# Interface edits in a minibinder against a GIY-YIG domain-containing protein

The target was a GIY-YIG domain-containing protein from Bacillota.

Target sequence: MRSRIVKIDWSYPRIYGNVFYLPQINEVGLYCLSVKSNKGKEDLIYIGKTNHSFYSRLSSHQEWFSLYRGKRLVRLGTITQPKKYDDELITDIESALIYEIKPFENTDKIYGYSCYNVCEIENSGYRGLLPRIIDMRNHGIK

Starting minibinder sequence: NPDIEFLESLIDLYENGIKLSPQEKEMAKIIFKKNGVDFDAFGKDLSDEVVALVSKLVVKIIKAQ

Structure prediction before any mutation:
């Protein structure tokens, strides 16, 4: 069976407070929160998704993310293929990203997850620490 | 200083070829005006290049205080 290819385009990173000035802030998709030290070392802290708006979802993280020291960065991920998708697909993609990266603040899905969609994920643009290709067939799907 | 952090972020965007949003430009103009550089009389949007250059100037003004 040929695996479905899902393509995600990642925005240039914005400082957390500045991300709210992006034109896509009222759209939907995936996002990565990271912290970059003065020496340039970047750690990926949290991966999430929204079905309503980046604005509302990212605002909900303010209290805890603002406690991190260093440059707090946000990358926004837009699924460009398929052009239309349901909540099930984006949830499965989020699970795969969390499993692959195991971000510091994600507590669910880091040891395995269940899903309806088994995909090859292609990360493009300003993906940072994300691999270019993630093949969900190699994951601990339950 | 949040104003310096914001303006330095815009300079970084420009230097890496990333287009500035209208909202980023409007926030920059607010910071410029706070520091004596007023563009409210301009009839046109400022170019990304002008915003980046003026941001460098205003960062220096803020740091000199």
């Amino acid at each position: 069976m040929r695996s479905r290819i899902v393509k995600i385009d990642w925005s240039y990173p914005r400082i957390y407070g500045n991300v709210f000035y992006l034109p896509q802030i009222n759209e939907v998709g995936l996002y990565c929160l990271s912290v970059k030290s003065n020496k340039g070392k970047e750690d990926l802290i949290y991966i999430g998704k929204t079905n309503h708006s980046f604005y509302s979802r990212l605002s909900s993280h303010q209290e805890w993310f603002s406690l991190y020291r260093g440059k707090r960065l946000v990358r926004l991920g837009t699924i460009t293929q398929p052009k239309k998708y349901d909540d099930e697909l984006i949830t499965d993609i989020e699970s795969a990203l969390i499993y692959e990266i195991k971000p510091f603040e994600n507590t669910d899905k880091i040891y395995g997850y269940s899903c309806y969609n088994v995909c090859e994920i292609e990360n493009s643009g300003y993906r940072g620490l994300l691999p270019r290709i993630i093949d969900m067939r190699n994951h601990g799907i339950k | 200083n949040p104003d310096i952090e914001f303006l330095e972020s815009l300079i970084d965007l420009y230097e890496n070829g990333i287009k500035l949003s209208p909202q980023e430009k409007e926030m920059a103009k607010i910071i410029f005006k706070k520091n004596g550089v007023d563009f409210d009389a301009f009839g046109k949007d400022l170019s990304d290049e002008v915003v980046a250059l003026v941001s460098k100037l205003v960062v220096k003004i803020i740091k000199a205080q």

All structures and binding outcomes described here were predicted by computation, and none was measured.

## The two interface helices and an outlying loop

The first step applied E5K, F6W and E24V to the starting binder, and together they were expected to reduce affinity. In the binder's first helix, E5 had rested against target I15, and F6 against target N18 and Y21. In its second helix, E24 had formed a salt bridge with target R14. The edits reversed one charge, enlarged an aromatic ring and removed the arginine's partner. The variant could not be placed reliably on the target, and no single edit could be blamed. The starting design remained the template, meaning the best design so far, on which each new step was made.

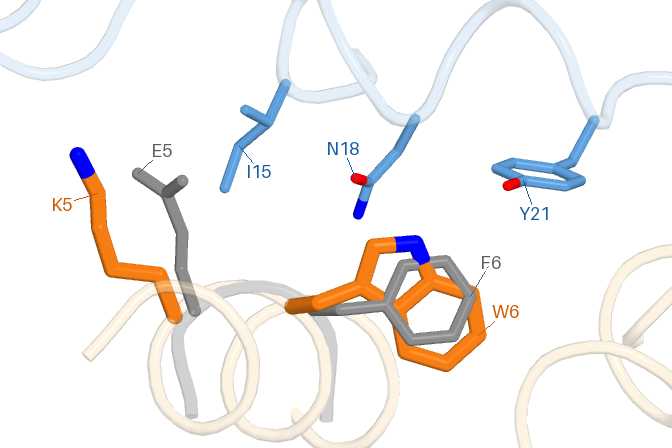
Binder edits F6W and E5K are laid onto the earlier design's pose near target I15, N18 and Y21, with old side chains in gray, new ones in orange and target residues in blue. Here and below, any dashes link polar atoms that lie close in one sampled model; the text follows the consensus of the predictions, so the two can differ.

The next edit, K44E, left the design about as likely to bind, by the model. This binder position lay in a loop, where neither lysine nor glutamate kept up any contact with the target, which probably explained why a full charge reversal mattered so little. The edit was not kept.

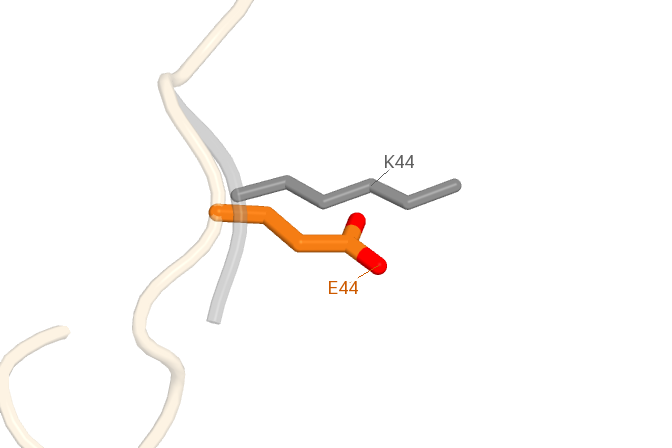
Binder edit K44E is shown with no target residue close enough to be drawn.

S9D was expected to leave affinity essentially unchanged. The serine, in the binder's first helix, had made a hydrogen bond to target N18. Aspartate also bonded to that asparagine and leaned against target I15 as well, but the added contact brought no evident benefit. The template retained its serine.

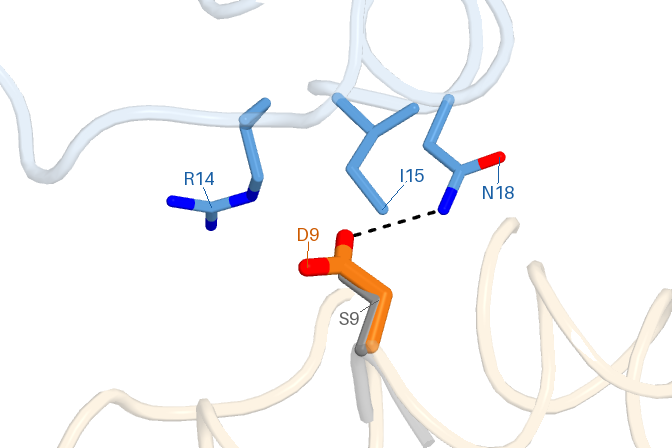
Binder edit S9D is shown beside target R14, I15 and N18.

## The surface around target Y12 and R14

With L13E, N16R and I18V, the binder became less likely to bind, by the model. All three original residues had touched target Y12. From the first helix, L13 also reached target R14 and N16 hydrogen-bonded to the tyrosine, while I18 in the following loop also met target Y126. The variant had no dependable binding geometry. Introducing charged side chains may have disturbed the close fit around the tyrosine ring, although the edits were not separated. None was carried forward.

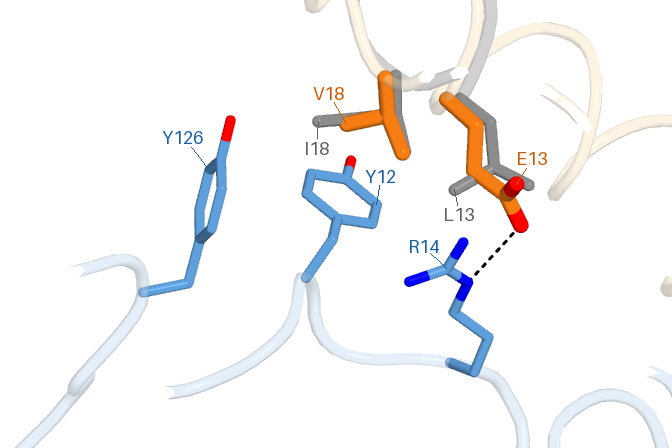
Binder edits L13E and I18V are shown with target Y12, R14 and Y126.

Made alone, E24K was expected to reduce affinity. It replaced the second-helix glutamate that had paired with target R14, and the model no longer settled on a clear complex. The likely reason was electrostatic, since lysine removed the salt bridge and brought a positive charge to a position facing arginine. The template kept E24.

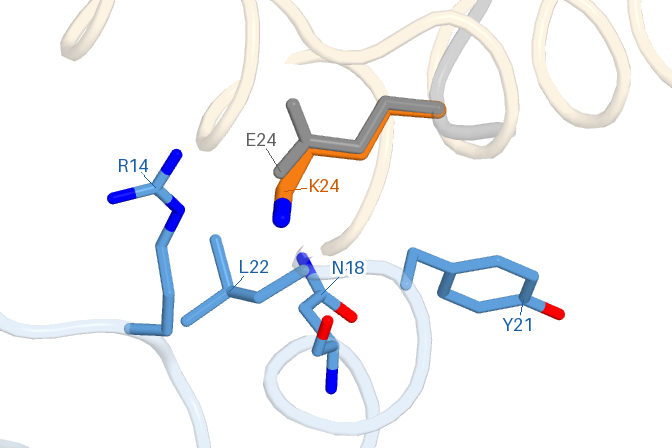
Binder edit E24K is laid onto the earlier design's pose among target R14, N18, Y21 and L22.

A step combining D12S, L13F and E24Q made binding less likely, by the model. Binder D12 had hydrogen-bonded to target Y12 from the first helix, L13 had lain against target Y12 and R14, and E24 had supplied the salt bridge. Serine shortened the first side chain, phenylalanine enlarged the second, and glutamine neutralized the third. Any of these could have contributed, and the variant's placement was too uncertain to show which. The set was discarded.

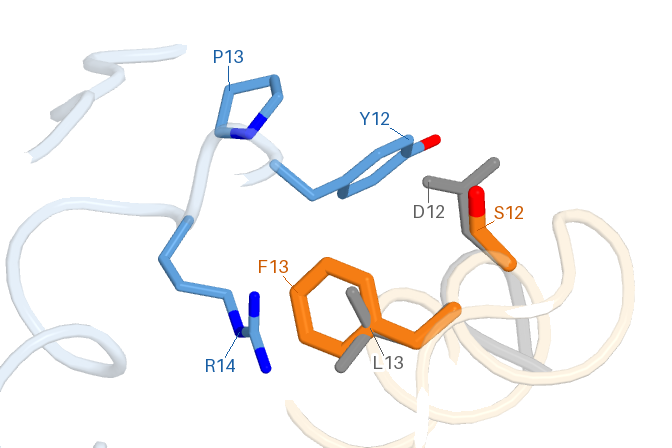
Binder edits L13F and D12S are superimposed on the earlier design's pose beside target Y12, P13 and R14.

L13F was then tried by itself and was expected to reduce affinity. Leucine's contacts with target Y12 and R14 gave way to a complex that could not be modelled with confidence. Because both side chains are hydrophobic, the result pointed to size or shape: a rigid ring may have been too bulky for this space. Leucine stayed in the template.

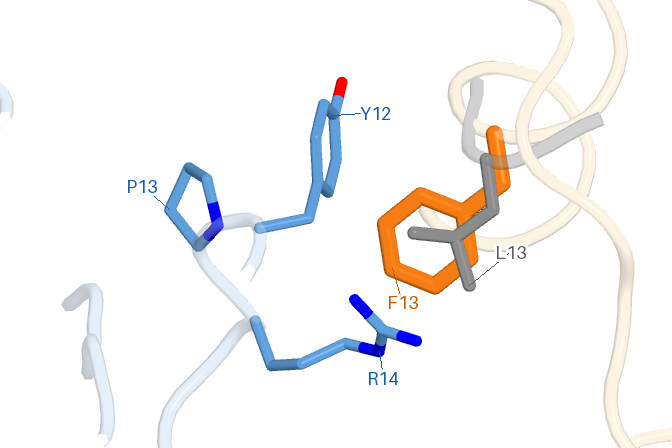
Binder edit L13F is shown next to target Y12, P13 and R14.

## The surface around target I15, N18 and Y21

Together, E5L, F6L and Q23E left the design less likely to bind, by the model. Binder E5 had touched target I15, F6 had covered target N18 and Y21, and Q23 had met the same tyrosine from the second helix. No convincing arrangement emerged for the variant, so the contacts could not say whether the leucines or the new negative charge were responsible. The template was unchanged.

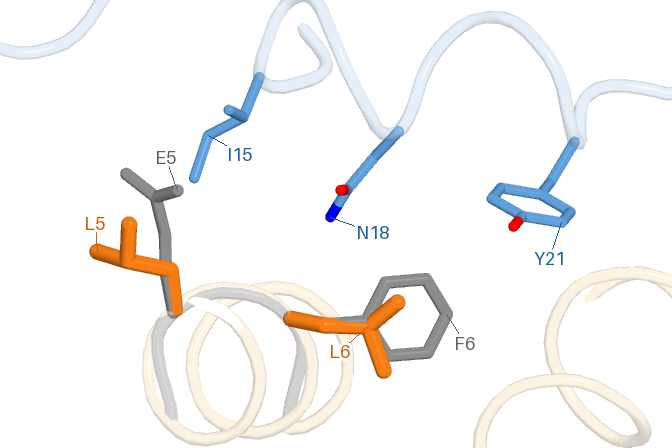
Binder edits F6L and E5L are laid onto the earlier design's pose near target I15, N18 and Y21.

The single edit F6Q was expected to enhance affinity greatly. Phenylalanine had only rested against target N18 and Y21. Glutamine gave up the tyrosine contact but stayed against N18 and formed hydrogen bonds with it, including one involving backbone. Nearby, binder S9 now lay against target I15. An amide can both donate and accept hydrogen bonds, so it plausibly complemented the asparagine better than the ring had, or than the tryptophan and leucine of earlier combinations could. This variant became the template.

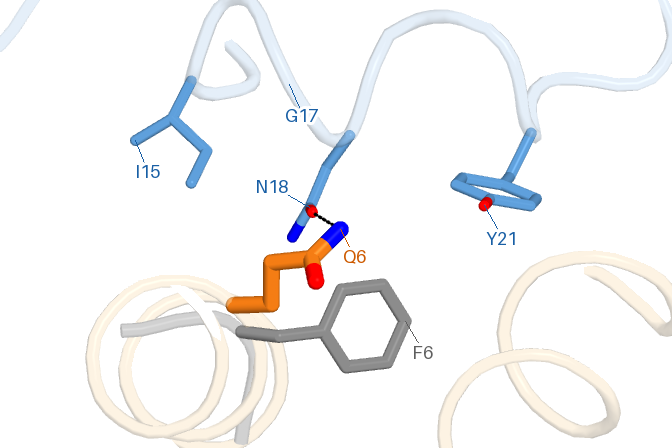
Binder edit F6Q is shown with target I15, G17, N18 and Y21.

Repeated on this template, S9D made the design far more likely to bind, by the model. Aspartate preserved serine's contact with target I15 and added a hydrogen bond to that residue's backbone, where the NH group is a natural partner for a carboxylate. When the binder still carried F6, the same edit had bonded to target N18 and made no real difference. One interpretation was that Q6, by engaging the asparagine, left aspartate better placed to reach the backbone. The value of the edit thus depended on its neighbour, and D9 joined Q6 in the template.

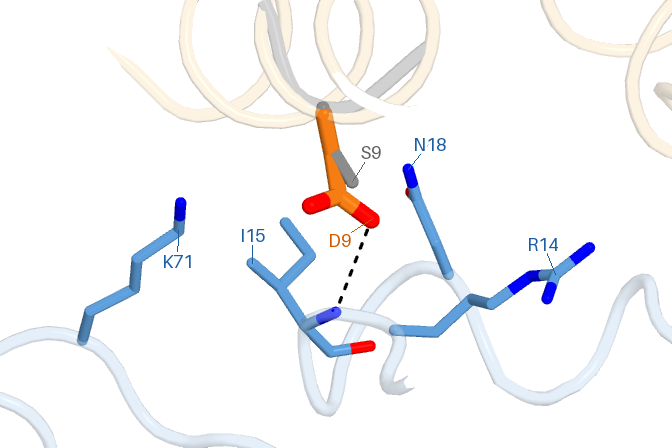
Binder edit S9D is shown among target R14, I15, N18 and K71.

## Target R14 and its flanking residues

The combination of L13V, I18V and M27L was expected to enhance affinity. Binder V13 kept leucine's contacts with target Y12 and R14, while V18 stayed on target Y12 but no longer reached Y126. In the second helix, L27 took over methionine's contact with target Y21. Binder D9 also came to rest against target R14. More compact hydrophobic side chains may have let the surfaces settle together, which would agree with the result for L13F, but no one edit could be credited. All three entered the template.

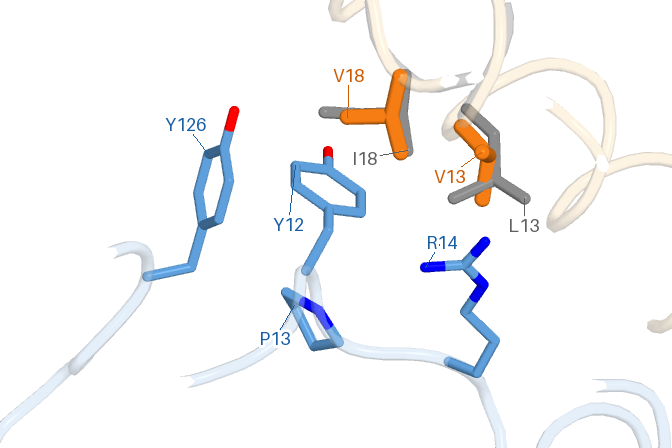
Binder edits L13V and I18V are shown with target Y12, P13, R14 and Y126.

After E24M, the design was much less likely to bind, by the model. In the template, binder E24 both paired with target R14 and touched target Y21. Methionine lay against target R14, N18 and Y21 but could not form a salt bridge. Binder D9 picked up its own bridge to the arginine, along with a hydrogen bond and close contact to target N18. These gains evidently did not compensate, suggesting that the charge was needed at position 24 in particular. The edit was dropped.

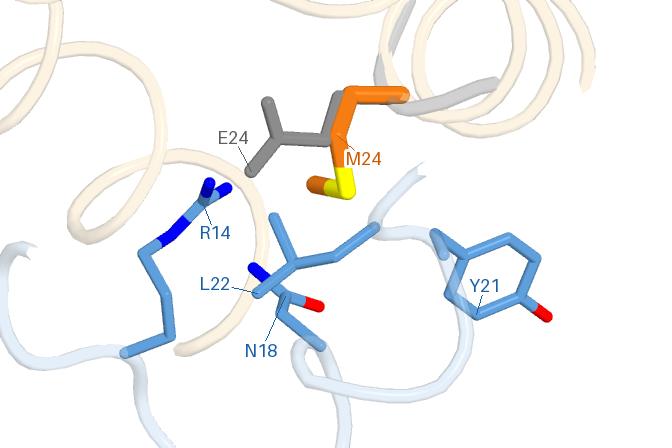
Binder edit E24M is shown among target R14, N18, Y21 and L22.

D9I was expected to reduce affinity sharply. The binder's aspartate had fitted against target R14 and I15 while bonding to the I15 backbone, and with isoleucine the model found no reliable complex. A branched hydrocarbon might seem a good match for the target's isoleucine, but it cannot accept a hydrogen bond and may have covered a backbone NH without satisfying it. D9 was retained.

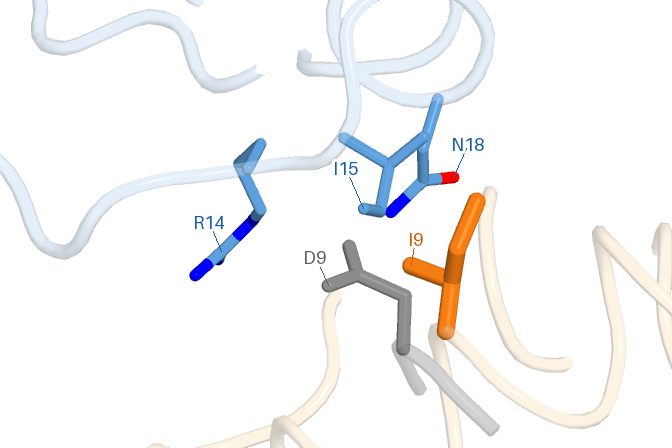
Binder edit D9I is shown beside target R14, I15 and N18.

E24Y made binding far less likely, by the model. The new tyrosine touched and hydrogen-bonded to target N18, and binder D9 also gained a hydrogen bond to that residue. However, glutamate's salt bridge to target R14 and its contact with target Y21 were both lost. As with methionine, new neutral contacts appeared to be a poor substitute for the charge pair, and the template kept E24.

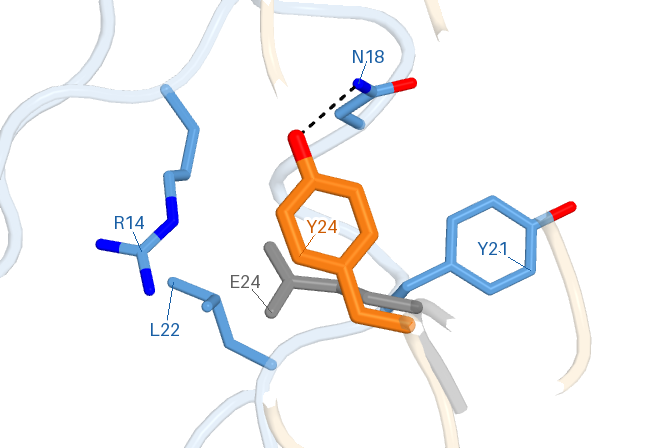
Binder edit E24Y is shown with target R14, N18, Y21 and L22.

Introduced together, Q6V, N16D and S21A were expected to reduce affinity greatly. Binder Q6 had hydrogen-bonded to target N18, and binder N16 to target Y12. From the loop between the helices, S21 had bonded to the backbone of target Y21 and touched target P23. Valine and alanine lack side-chain hydrogen-bonding groups, and aspartate cannot donate as asparagine does. Polar contacts across the site were therefore probably weakened, although the variant's position was unresolved and each edit's share unknown. None was adopted.

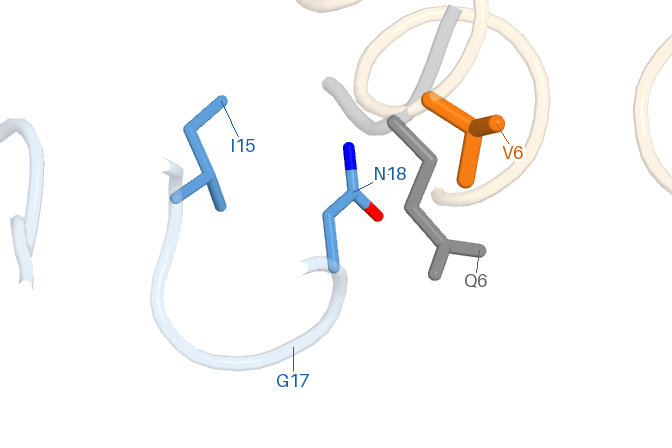
Binder edit Q6V is shown near target I15, G17 and N18.

With L10S, V13K and E24Q, the binder was far less likely to bind, by the model. Its L10, in the first helix, had only grazed target N18, whereas V13 had sat against target Y12 and R14 and E24 had paired with that arginine. The model gave no trustworthy placement for the variant. Adding a positive charge near the arginine while removing a negative one was a plausible cause, and serine might also have destabilized the helix. The template stayed as it was.

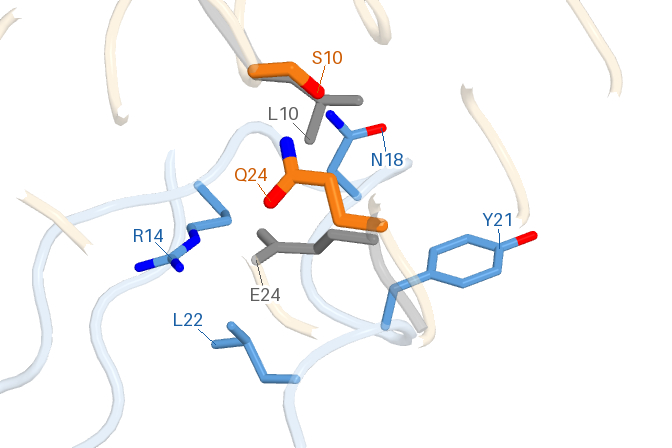
Binder edits E24Q and L10S are laid onto the earlier design's pose beside target R14, N18, Y21 and L22.

## The interface as a whole

The best design carried F6Q, S9D, L13V, I18V and M27L. It was far more likely to bind than the starting design, by the model, and its interface was predicted with confidence.

Final sequence: NPDIEQLEDLIDVYENGVKLSPQEKELAKIIFKKNGVDFDAFGKDLSDEVVALVSKLVVKIIKAQ

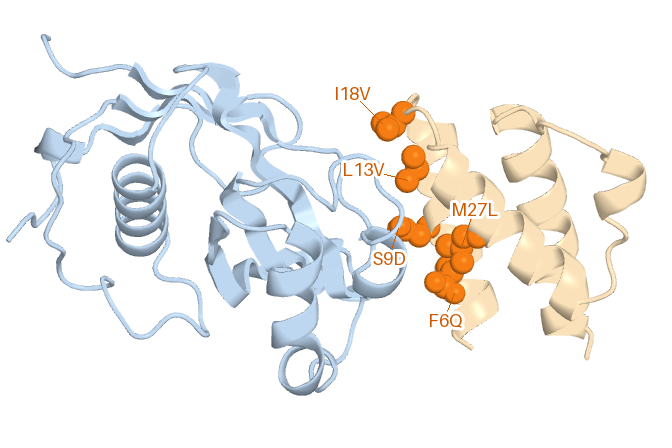
The whole final complex is shown with the target in pale blue, the binder in pale orange and the side chains that differ from the start as orange spheres.

The predictions favored specific polar partners at three binder positions: glutamine at 6 to hydrogen-bond with target N18, aspartate at 9 to reach the backbone of target I15, and glutamate at 24 to pair with target R14. Each was supported by a single edit, although aspartate improved on serine only once Q6 was present.

Around these, the predictions favored modest aliphatic side chains, with binder V13 against target Y12 and R14, V18 against target Y12, and L27 against target Y21. These three were supported only as a group. The best design also kept binder E5 on target I15, D12 and N16 bonded to target Y12, S21 bonded to the backbone of target Y21, and Q23 against that tyrosine, though none of these was edited alone.

The choices to avoid in the binder, by the model, were phenylalanine at 6 or 13, isoleucine in place of aspartate at 9, and loss of the negative charge at 24. Every variant lacking that glutamate was expected to have reduced affinity, even when its replacement made new contacts with the target.